Side-chain substitutions in a nanobody directed at a DUF7673 protein

The target is a bacterial DUF7673 domain-containing protein: MEDRVRFALEKLLNVAHGDTGQSRRVGNFLLAWWNAGVHGGFDLTDLADLDREICEDIITIFTFIAREETLSYPNAYKPEIIQIIRRWRPHVEID

The starting binder is a 123-residue nanobody: QVQLVESGGGLVQPGGSLRLSCAASGFTFSSDSMTWVRQAPGKGPEWIATIFYSGFAFYDDSTKGRFTISRDNAKNTLYLQMTSLKPEDTALYYCAKEGDDIYVDDDDLYAYRGPGTQVTVSS

Here is the predicted structure of the unmutated complex.
């Protein structure tokens, strides 16, 4: 994974860990990648309610996802994703 | 070659404090995320905290407020400051760095790790 993609993902994880409306929207984006069947999809109109820098990081991640020959979920960040699930999907059981 | 060496463990009474260190070499420490993990006998690995290259930190709920992860990029050293220690904190503590494979299997999640330092909390 390129440093540019890793840095963008880590910034998005930090935003999603917060407690704001932008945090929730970025959480929705990351959880759609993690498991949309369980956590729901990402509403594209939410981009209008995100700061430009956050949108650029989402574009970086979206471009990475779109270009992968064998796409999977970002398991390297599983502990951080679990914290985001607990915050933004508190009724979903984690196992 | 990636090398991580933990230190600072030992025997401490309940309520006590310890600071763990992890000396890193063989990679660009300032550009990588670093993680503390612990493993008690008969249990699987338990994630404690991760600090990103930017300084942002994530903590497991069970130790949040008692443990603080930090890094000193000038010294290539990762720290875990532990306070209000409890007997259930007894474990082997090791540091790990993120690999380059974002899709890494659970079994390989902490493959780049040190040998660990023992923390024992007992009266």
């Amino acid at each position: 994974m390129e440093d540019r993609v890793r840095f963008a993902l880590e910034k998005l994880l930090n935003v999603a860990h917060g407690d704001t409306g932008q945090s929730r929207r970025v959480g929705n984006f990351l959880l759609a990648w993690w498991n949309a069947g369980v956590h729901g999809g990402f509403d594209l109109t939410d981009l209008a309610d995100l700061d430009r820098e956050i949108c650029e990081d989402i574009i970086t991640i979206f471009t990475f996802i779109a270009r992968e020959e064998t796409l999977s979920y970002p398991n390297a960040y599983k502990p951080e994703i679990i914290q985001i699930i607990r915050r933004w999907r508190p009724h979903v059981e984690i196992d | 070659q990636v090398q991580l060496v933990e230190s600072g463990g030992g025997l401490v009474q309940p309520g006590g404090s310890l600071r763990l260190s992890c000396a890193a070499s063989g990679f660009t420490f300032s550009s990588d995320s670093m993680t503390w993990v612990r493993q008690a006998p008969g249990k699987g690995p338990e994630w404690i905290a991760t600090i990103f290259y930017s300084g942002f930190a994530f903590y497991d709920d069970s130790t949040k407020g008692r443990f603080t992860i930090s890094r000193d990029n000038a010294k290539n050293t990762l720290y875990l400051q532990m306070t209000s220690l409890k007997p259930e904190d007894t474990a082997l503590y090791y540091c790990a760095k993120e690999g380059d494979d974002i899709y890494v299997d659970d079994d390989d999640l902490y493959a780049y790790r040190g040998p660990g330092t023992q923390v024992t909390v007992s009266s």

The site comprises helical target residues, including R6, F7, E10, L13, N14, H17 and E80, and a loop running from S72 to Y77. The nanobody's CDR1 and CDR2 lie mainly against the helices, while CDR3 follows the loop. Numbering is sequential along each chain and follows no antibody scheme. All structures here are modeled, so every effect on binding is a prediction rather than a measurement. Each mutant is compared with its parent, the best design at that point.

The first mutant is S31D/D100L. Binder S31 and D100 make backbone hydrogen bonds to target R6 and M1, respectively. Applied to this binder, the pair is predicted to be detrimental to binding. D31 keeps its bond, but L100 only grazes target E2, D3 and R6, and binder Y103 loses a hydrogen bond to target E68. The lost bonds to M1 and E68 may account for the decline.

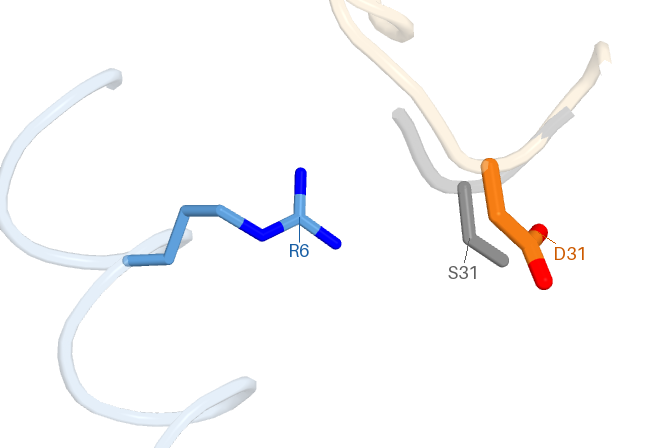
S31D is shown beside target R6, with the old side chain gray, the new one orange and the target residue blue. Dashes in these pictures mark polar contacts in a single prediction; the text goes by what most predictions agree on, which may be fewer bonds.

In D101Y/L109E, both original residues lie by target A76, which D101 brushes and L109 rests against. When modeled, the pair appears to impair binding severely. No reliable placement of the nanobody emerges, so the new contacts are unknown. Putting a charge in place of a leucine that covers a nonpolar side chain could be costly, as could the bulk of tyrosine.

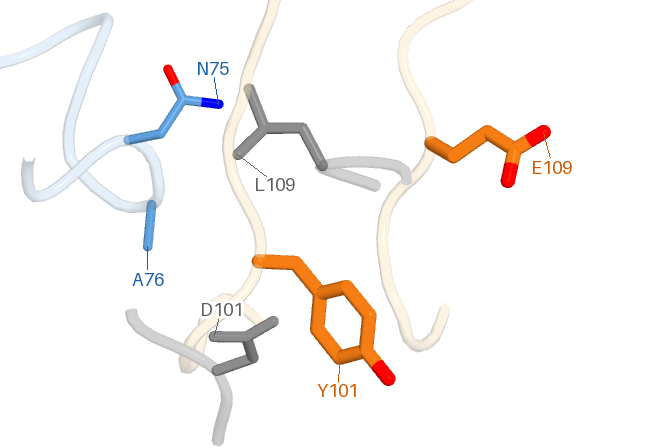
D101Y/L109E is laid onto the parent's pose near target N75 and A76.

S33A/S54T alters a serine that hydrogen-bonds to target E10 and another, S54, with no persistent target contact. Built from the parent, this mutant is predicted to be the stronger binder, and it becomes the new parent. A33 gives up the hydrogen bond and T54 makes no steady contact, but binder Y53 gains a backbone hydrogen bond to E10, while S31 and F58 reach target F7 and I84. Contacts with target M1 disappear. The benefit may come from the loops settling differently, though neither substitution is tested alone.

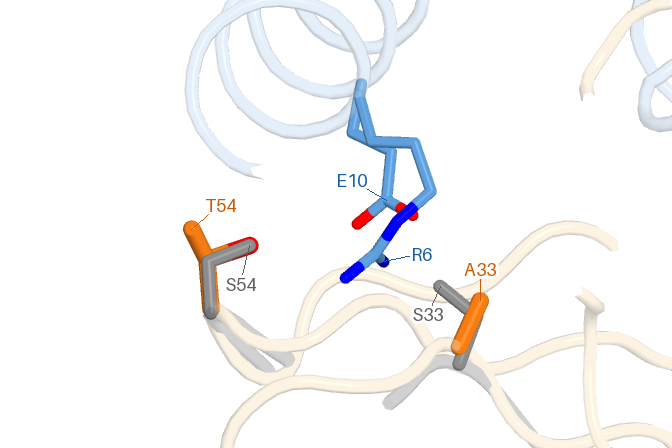
S33A/S54T is shown with target R6 and E10.

D32Y/F56H replaces an aspartate that forms a salt bridge with target R6 and a phenylalanine lying against target N14 and H17. The substitutions are predicted to benefit binding, and both are carried forward. Y32 lies along R6, and H56 hydrogen-bonds to N14 and H17 while retaining the ring contacts. Histidine plausibly suits these polar partners, and an aromatic ring against arginine may compensate for the salt bridge.

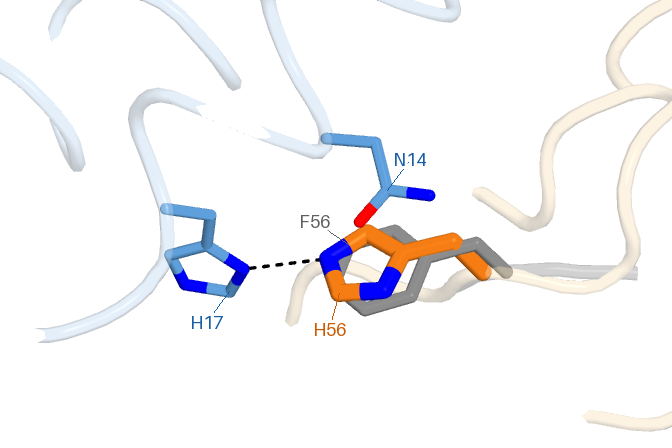
F56H is shown with target N14 and H17.

In T54D/D106I, the threonine skims target K11 and N14, while the aspartate has a hydrogen bond to target N75 and a salt bridge to K78. The modeled pair appears to leave binding unaffected, and the parent is retained. D54 remains peripheral, and I106 leans on N75 and K78. Nonpolar contact may repay the loss of polar bonds, which often contribute little when exposed to water.

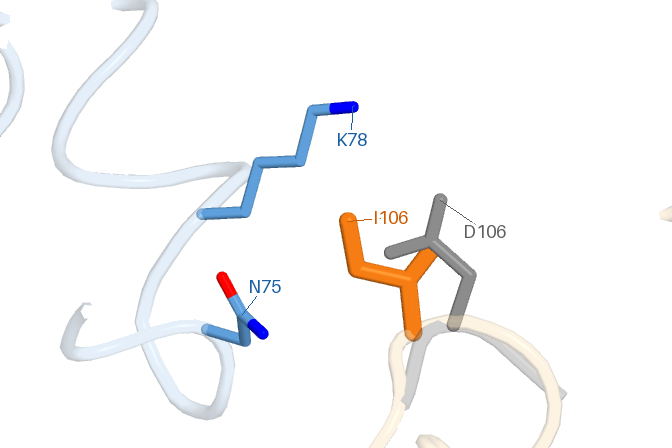
D106I is shown with target N75 and K78.

F52R/D106E changes that same aspartate along with F52, whose ring sits among target E10, L13, Y77 and E80. This mutant is expected to bind far more weakly than the parent, and its position on the target cannot be established. Although the nearby glutamates might attract arginine, its long, charged side chain may fit poorly beside L13 and Y77. A contribution from the milder D106E cannot be excluded.

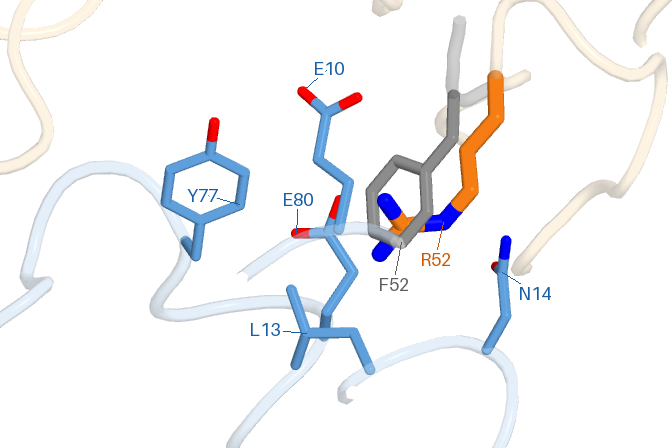
F52R is shown with target E10, L13, N14, Y77 and E80.

S31D/F52L again replaces the ring among target E10, L13, Y77 and E80, together with a serine that touches target F7 and makes a backbone bond to R6. Here the prediction is improved binding, and the mutant becomes the parent. D31 preserves the serine's contacts, and L52 meets target E10 and N14. Binder Y53 and T54 now contact target K11, although D106 loses its salt bridge. The smaller leucine may let CDR2 settle against the helix. S31D has now appeared in both a gain and a loss, so its own effect is unclear.

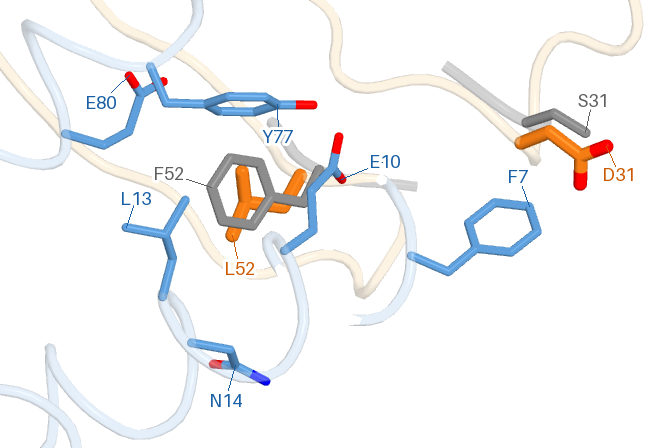
S31D/F52L is shown with target F7, E10, L13, N14, Y77 and E80.

Y32E/A33E exchanges the tyrosine against target R6 and an alanine in faint contact with target E10 and Y77. In the model, this appears to impair binding. E32 forms a salt bridge with R6, but E33, while touching Y77, brings its charge close to target E10 and E80. Binder D31 and T50 lose their hydrogen bonds to R6 and E80. Repulsion within this acidic patch probably outweighs the new ion pair.

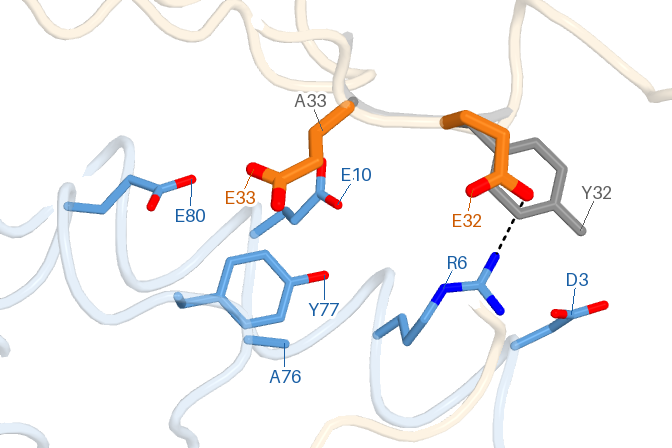
Y32E/A33E is shown with target D3, R6, E10, A76, Y77 and E80.

A33W/I102L changes the same alanine and an isoleucine that contacts target R6, L9, W33, F64 and Y77 and pairs its backbone with N75 and A76. The mutant is predicted to be a much weaker binder than its parent. No dependable complex is obtained. Tryptophan may be too large for the space at binder position 33, though this mutant alone cannot separate the substitutions.

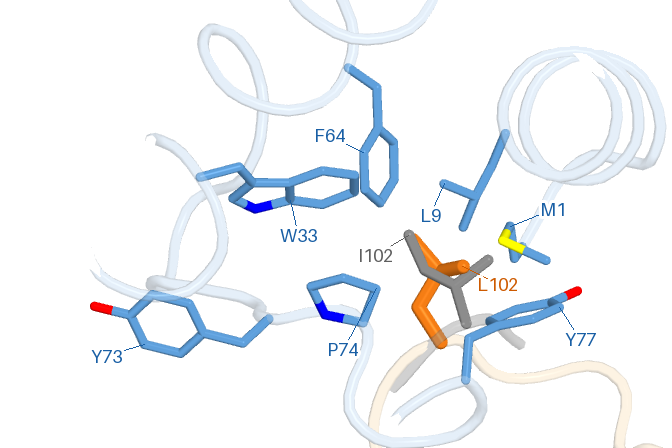
I102L is shown with target M1, L9, W33, F64, Y73, P74 and Y77.

Y59F/D101N involves residues that only graze target Q83 and A76, respectively. Applied to the parent, it is predicted to be neutral for binding and is not kept. F59 and N101 make the same marginal contacts, suggesting that neither the hydroxyl nor the charge contributes much.

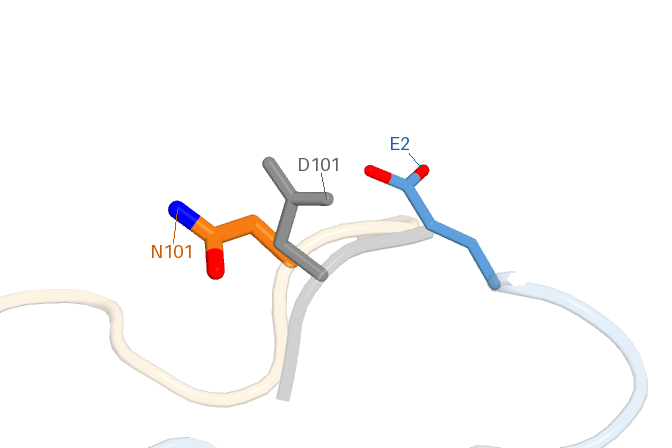
D101N is shown with target E2.

Y53F/I102L revisits the isoleucine beside target L9, W33 and F64, and alters a tyrosine that lies over target F7, E10 and K11. Modeled together, the substitutions appear to leave binding unchanged, so the parent stands. F53 reproduces the tyrosine's contacts. L102 retains the backbone pairing and hydrophobic neighbors, exchanging target R6 for M1. This tolerance points to tryptophan as the likelier cause of the A33W/I102L result.

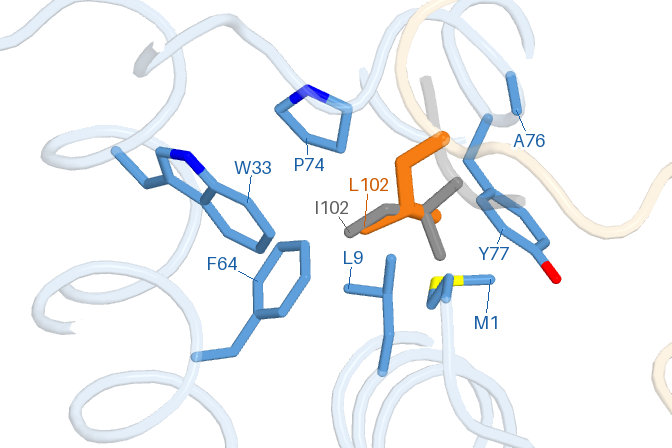
I102L is shown with target M1, L9, W33, F64, P74, A76 and Y77.

In F58N/G99D, the phenylalanine spans target L13, H17, E80, Q83 and I84, whereas the glycine just reaches target R6. Relative to the parent, this is computed to be a far weaker binder. N58 hydrogen-bonds to H17 but abandons the ring's other contacts, and binder H56 loses its own bond to H17. D99 stays marginal. Loss of the hydrophobic bridge between helices is the likely cause, although replacing glycine could also strain CDR3.

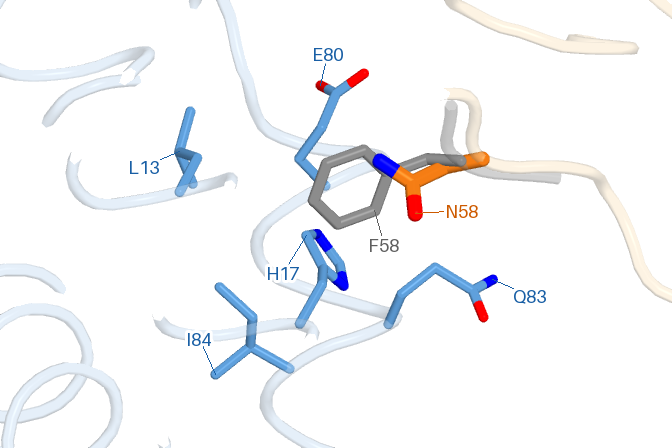
F58N is shown with target L13, H17, E80, Q83 and I84.

Y103F/V104A alters a tyrosine resting on target N75 and a valine that touches target A76 and makes a backbone bond to N75. The predicted effect on binding is neutral, and neither substitution is retained. F103 reaches target V5, W33, F64, S72, Y73 and P74, while binder I102 loses target L9, W33 and F64. A104 keeps only the backbone bond. One side chain seems to displace its neighbor from the hydrophobic patch without net gain.

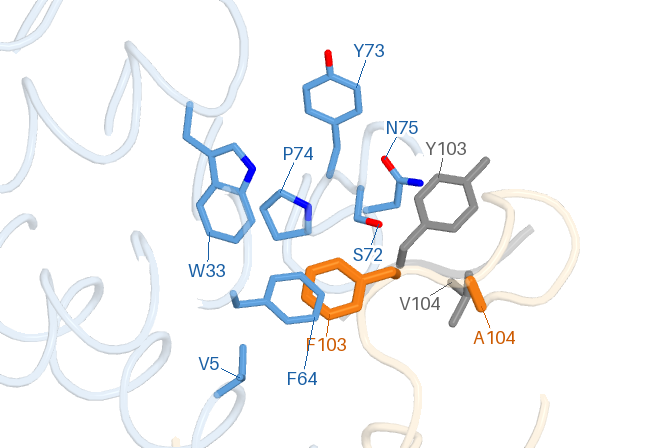
Y103F/V104A is shown with target V5, W33, F64, S72, Y73, P74 and N75.

E98P/Y103F changes the same tyrosine and a glutamate lying against target Y77. As modeled, it appears to leave binding unaffected, and the parent remains. P98 has only slight contact with target A76 and Y77. F103 again takes over target W33 and F64 from binder I102, supporting the idea that these neighbors compete for one surface.

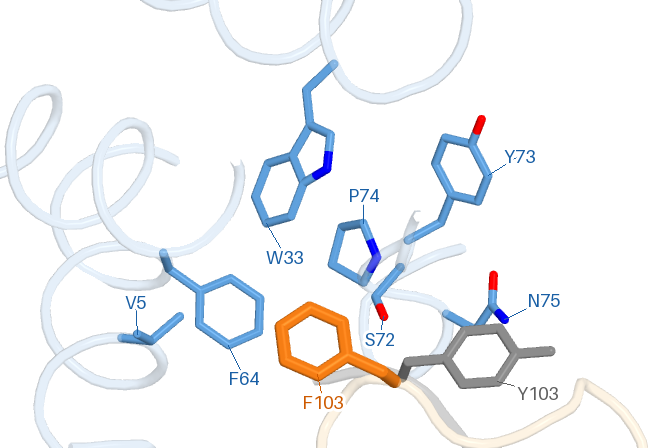
Y103F is shown with target V5, W33, F64, S72, Y73, P74 and N75.

D31F/F58Q replaces the aspartate at target R6 and F7 and the ring that spans target L13, H17, E80, Q83 and I84. The resulting mutant is predicted to bind far more weakly, with no trustworthy arrangement from which to read contacts. Its resemblance to F58N/G99D suggests that a polar amide cannot stand in for F58, but D31F may share responsibility.

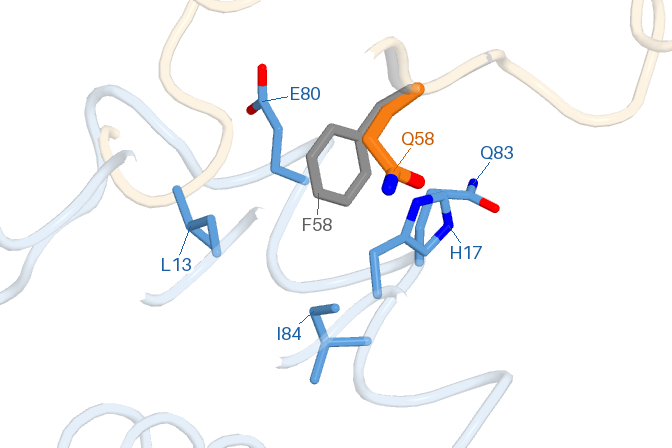
F58Q is laid onto the parent's pose among target L13, H17, E80, Q83 and I84.

H56F/E98R changes the histidine bonded to target N14 and H17 and the glutamate against target Y77. In this binder the pair is predicted to be neutral, and it is not adopted. F56 touches the same residues without hydrogen bonds. R98 forms a salt bridge with target E80 and bonds to the backbone of A76. These gains may offset the losses at position 56, or both substitutions may matter little.

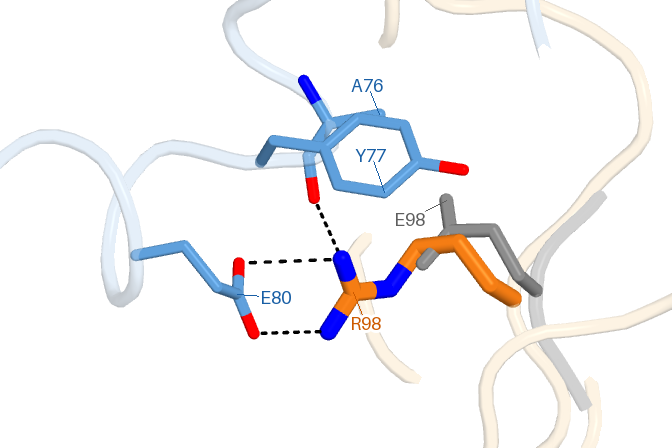
E98R is shown with target A76, Y77 and E80.

E98V/D100K replaces that glutamate and an aspartate close to the like charge of target D3. The modeled substitutions appear to leave binding as it was, and the parent is kept. V98 still contacts target Y77, and K100 only brushes target E2 and R6. Removing the like charge brings no evident benefit, perhaps because water already screens it.

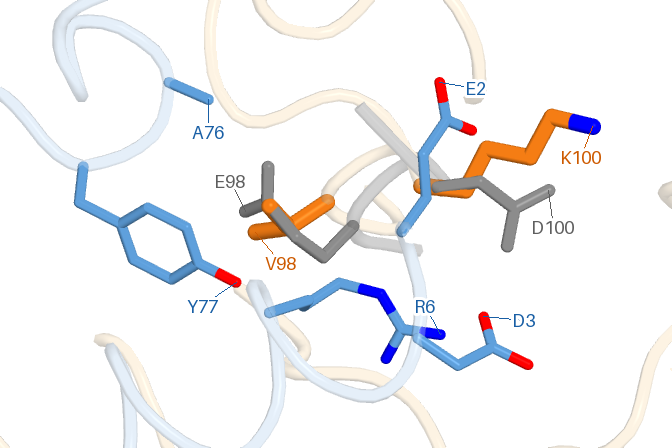
E98V/D100K is shown with target E2, D3, R6, A76 and Y77.

The best design overall carries S31D/D32Y/S33A/F52L/S54T/F56H. Its interface is modeled with confidence, and it is predicted to bind far better than the starting nanobody.

Its sequence is: QVQLVESGGGLVQPGGSLRLSCAASGFTFSDYAMTWVRQAPGKGPEWIATILYTGHAFYDDSTKGRFTISRDNAKNTLYLQMTSLKPEDTALYYCAKEGDDIYVDDDDLYAYRGPGTQVTVSS

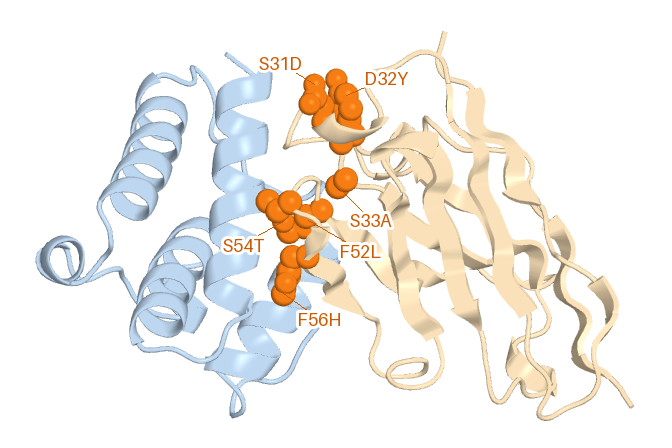
The final complex is shown with the target pale blue, the binder pale orange and the side chains that differ from the start as orange spheres.

Against this target, the predictions favor an interface carried by CDR2 on the helices and CDR3 along the loop. In CDR2, they favor a hydrophobic ring at 58 to span target L13 and I84, an aromatic at 53 over target F7 and K11, and a compact nonpolar residue such as leucine at 52. Histidine at 56 complements target N14 and H17, though phenylalanine serves when accompanied by E98R. In CDR3, isoleucine or leucine at 102 covers target L9, W33 and F64 while its backbone pairs with N75 and A76. In CDR1, the preferred combination has tyrosine at 32 against target R6 and a small residue at 33. Framework W47, T50 and D61 also meet the target but are untested.

The predictions disfavor bulk or negative charge at binder position 33, arginine at 52, polar amides at 58 and the D101Y/L109E pair. Position 98 accepts varied side chains, and extra contact from 103 offers no evident gain when it displaces 102. Because every mutant carries two substitutions, these preferences for single positions remain inferences.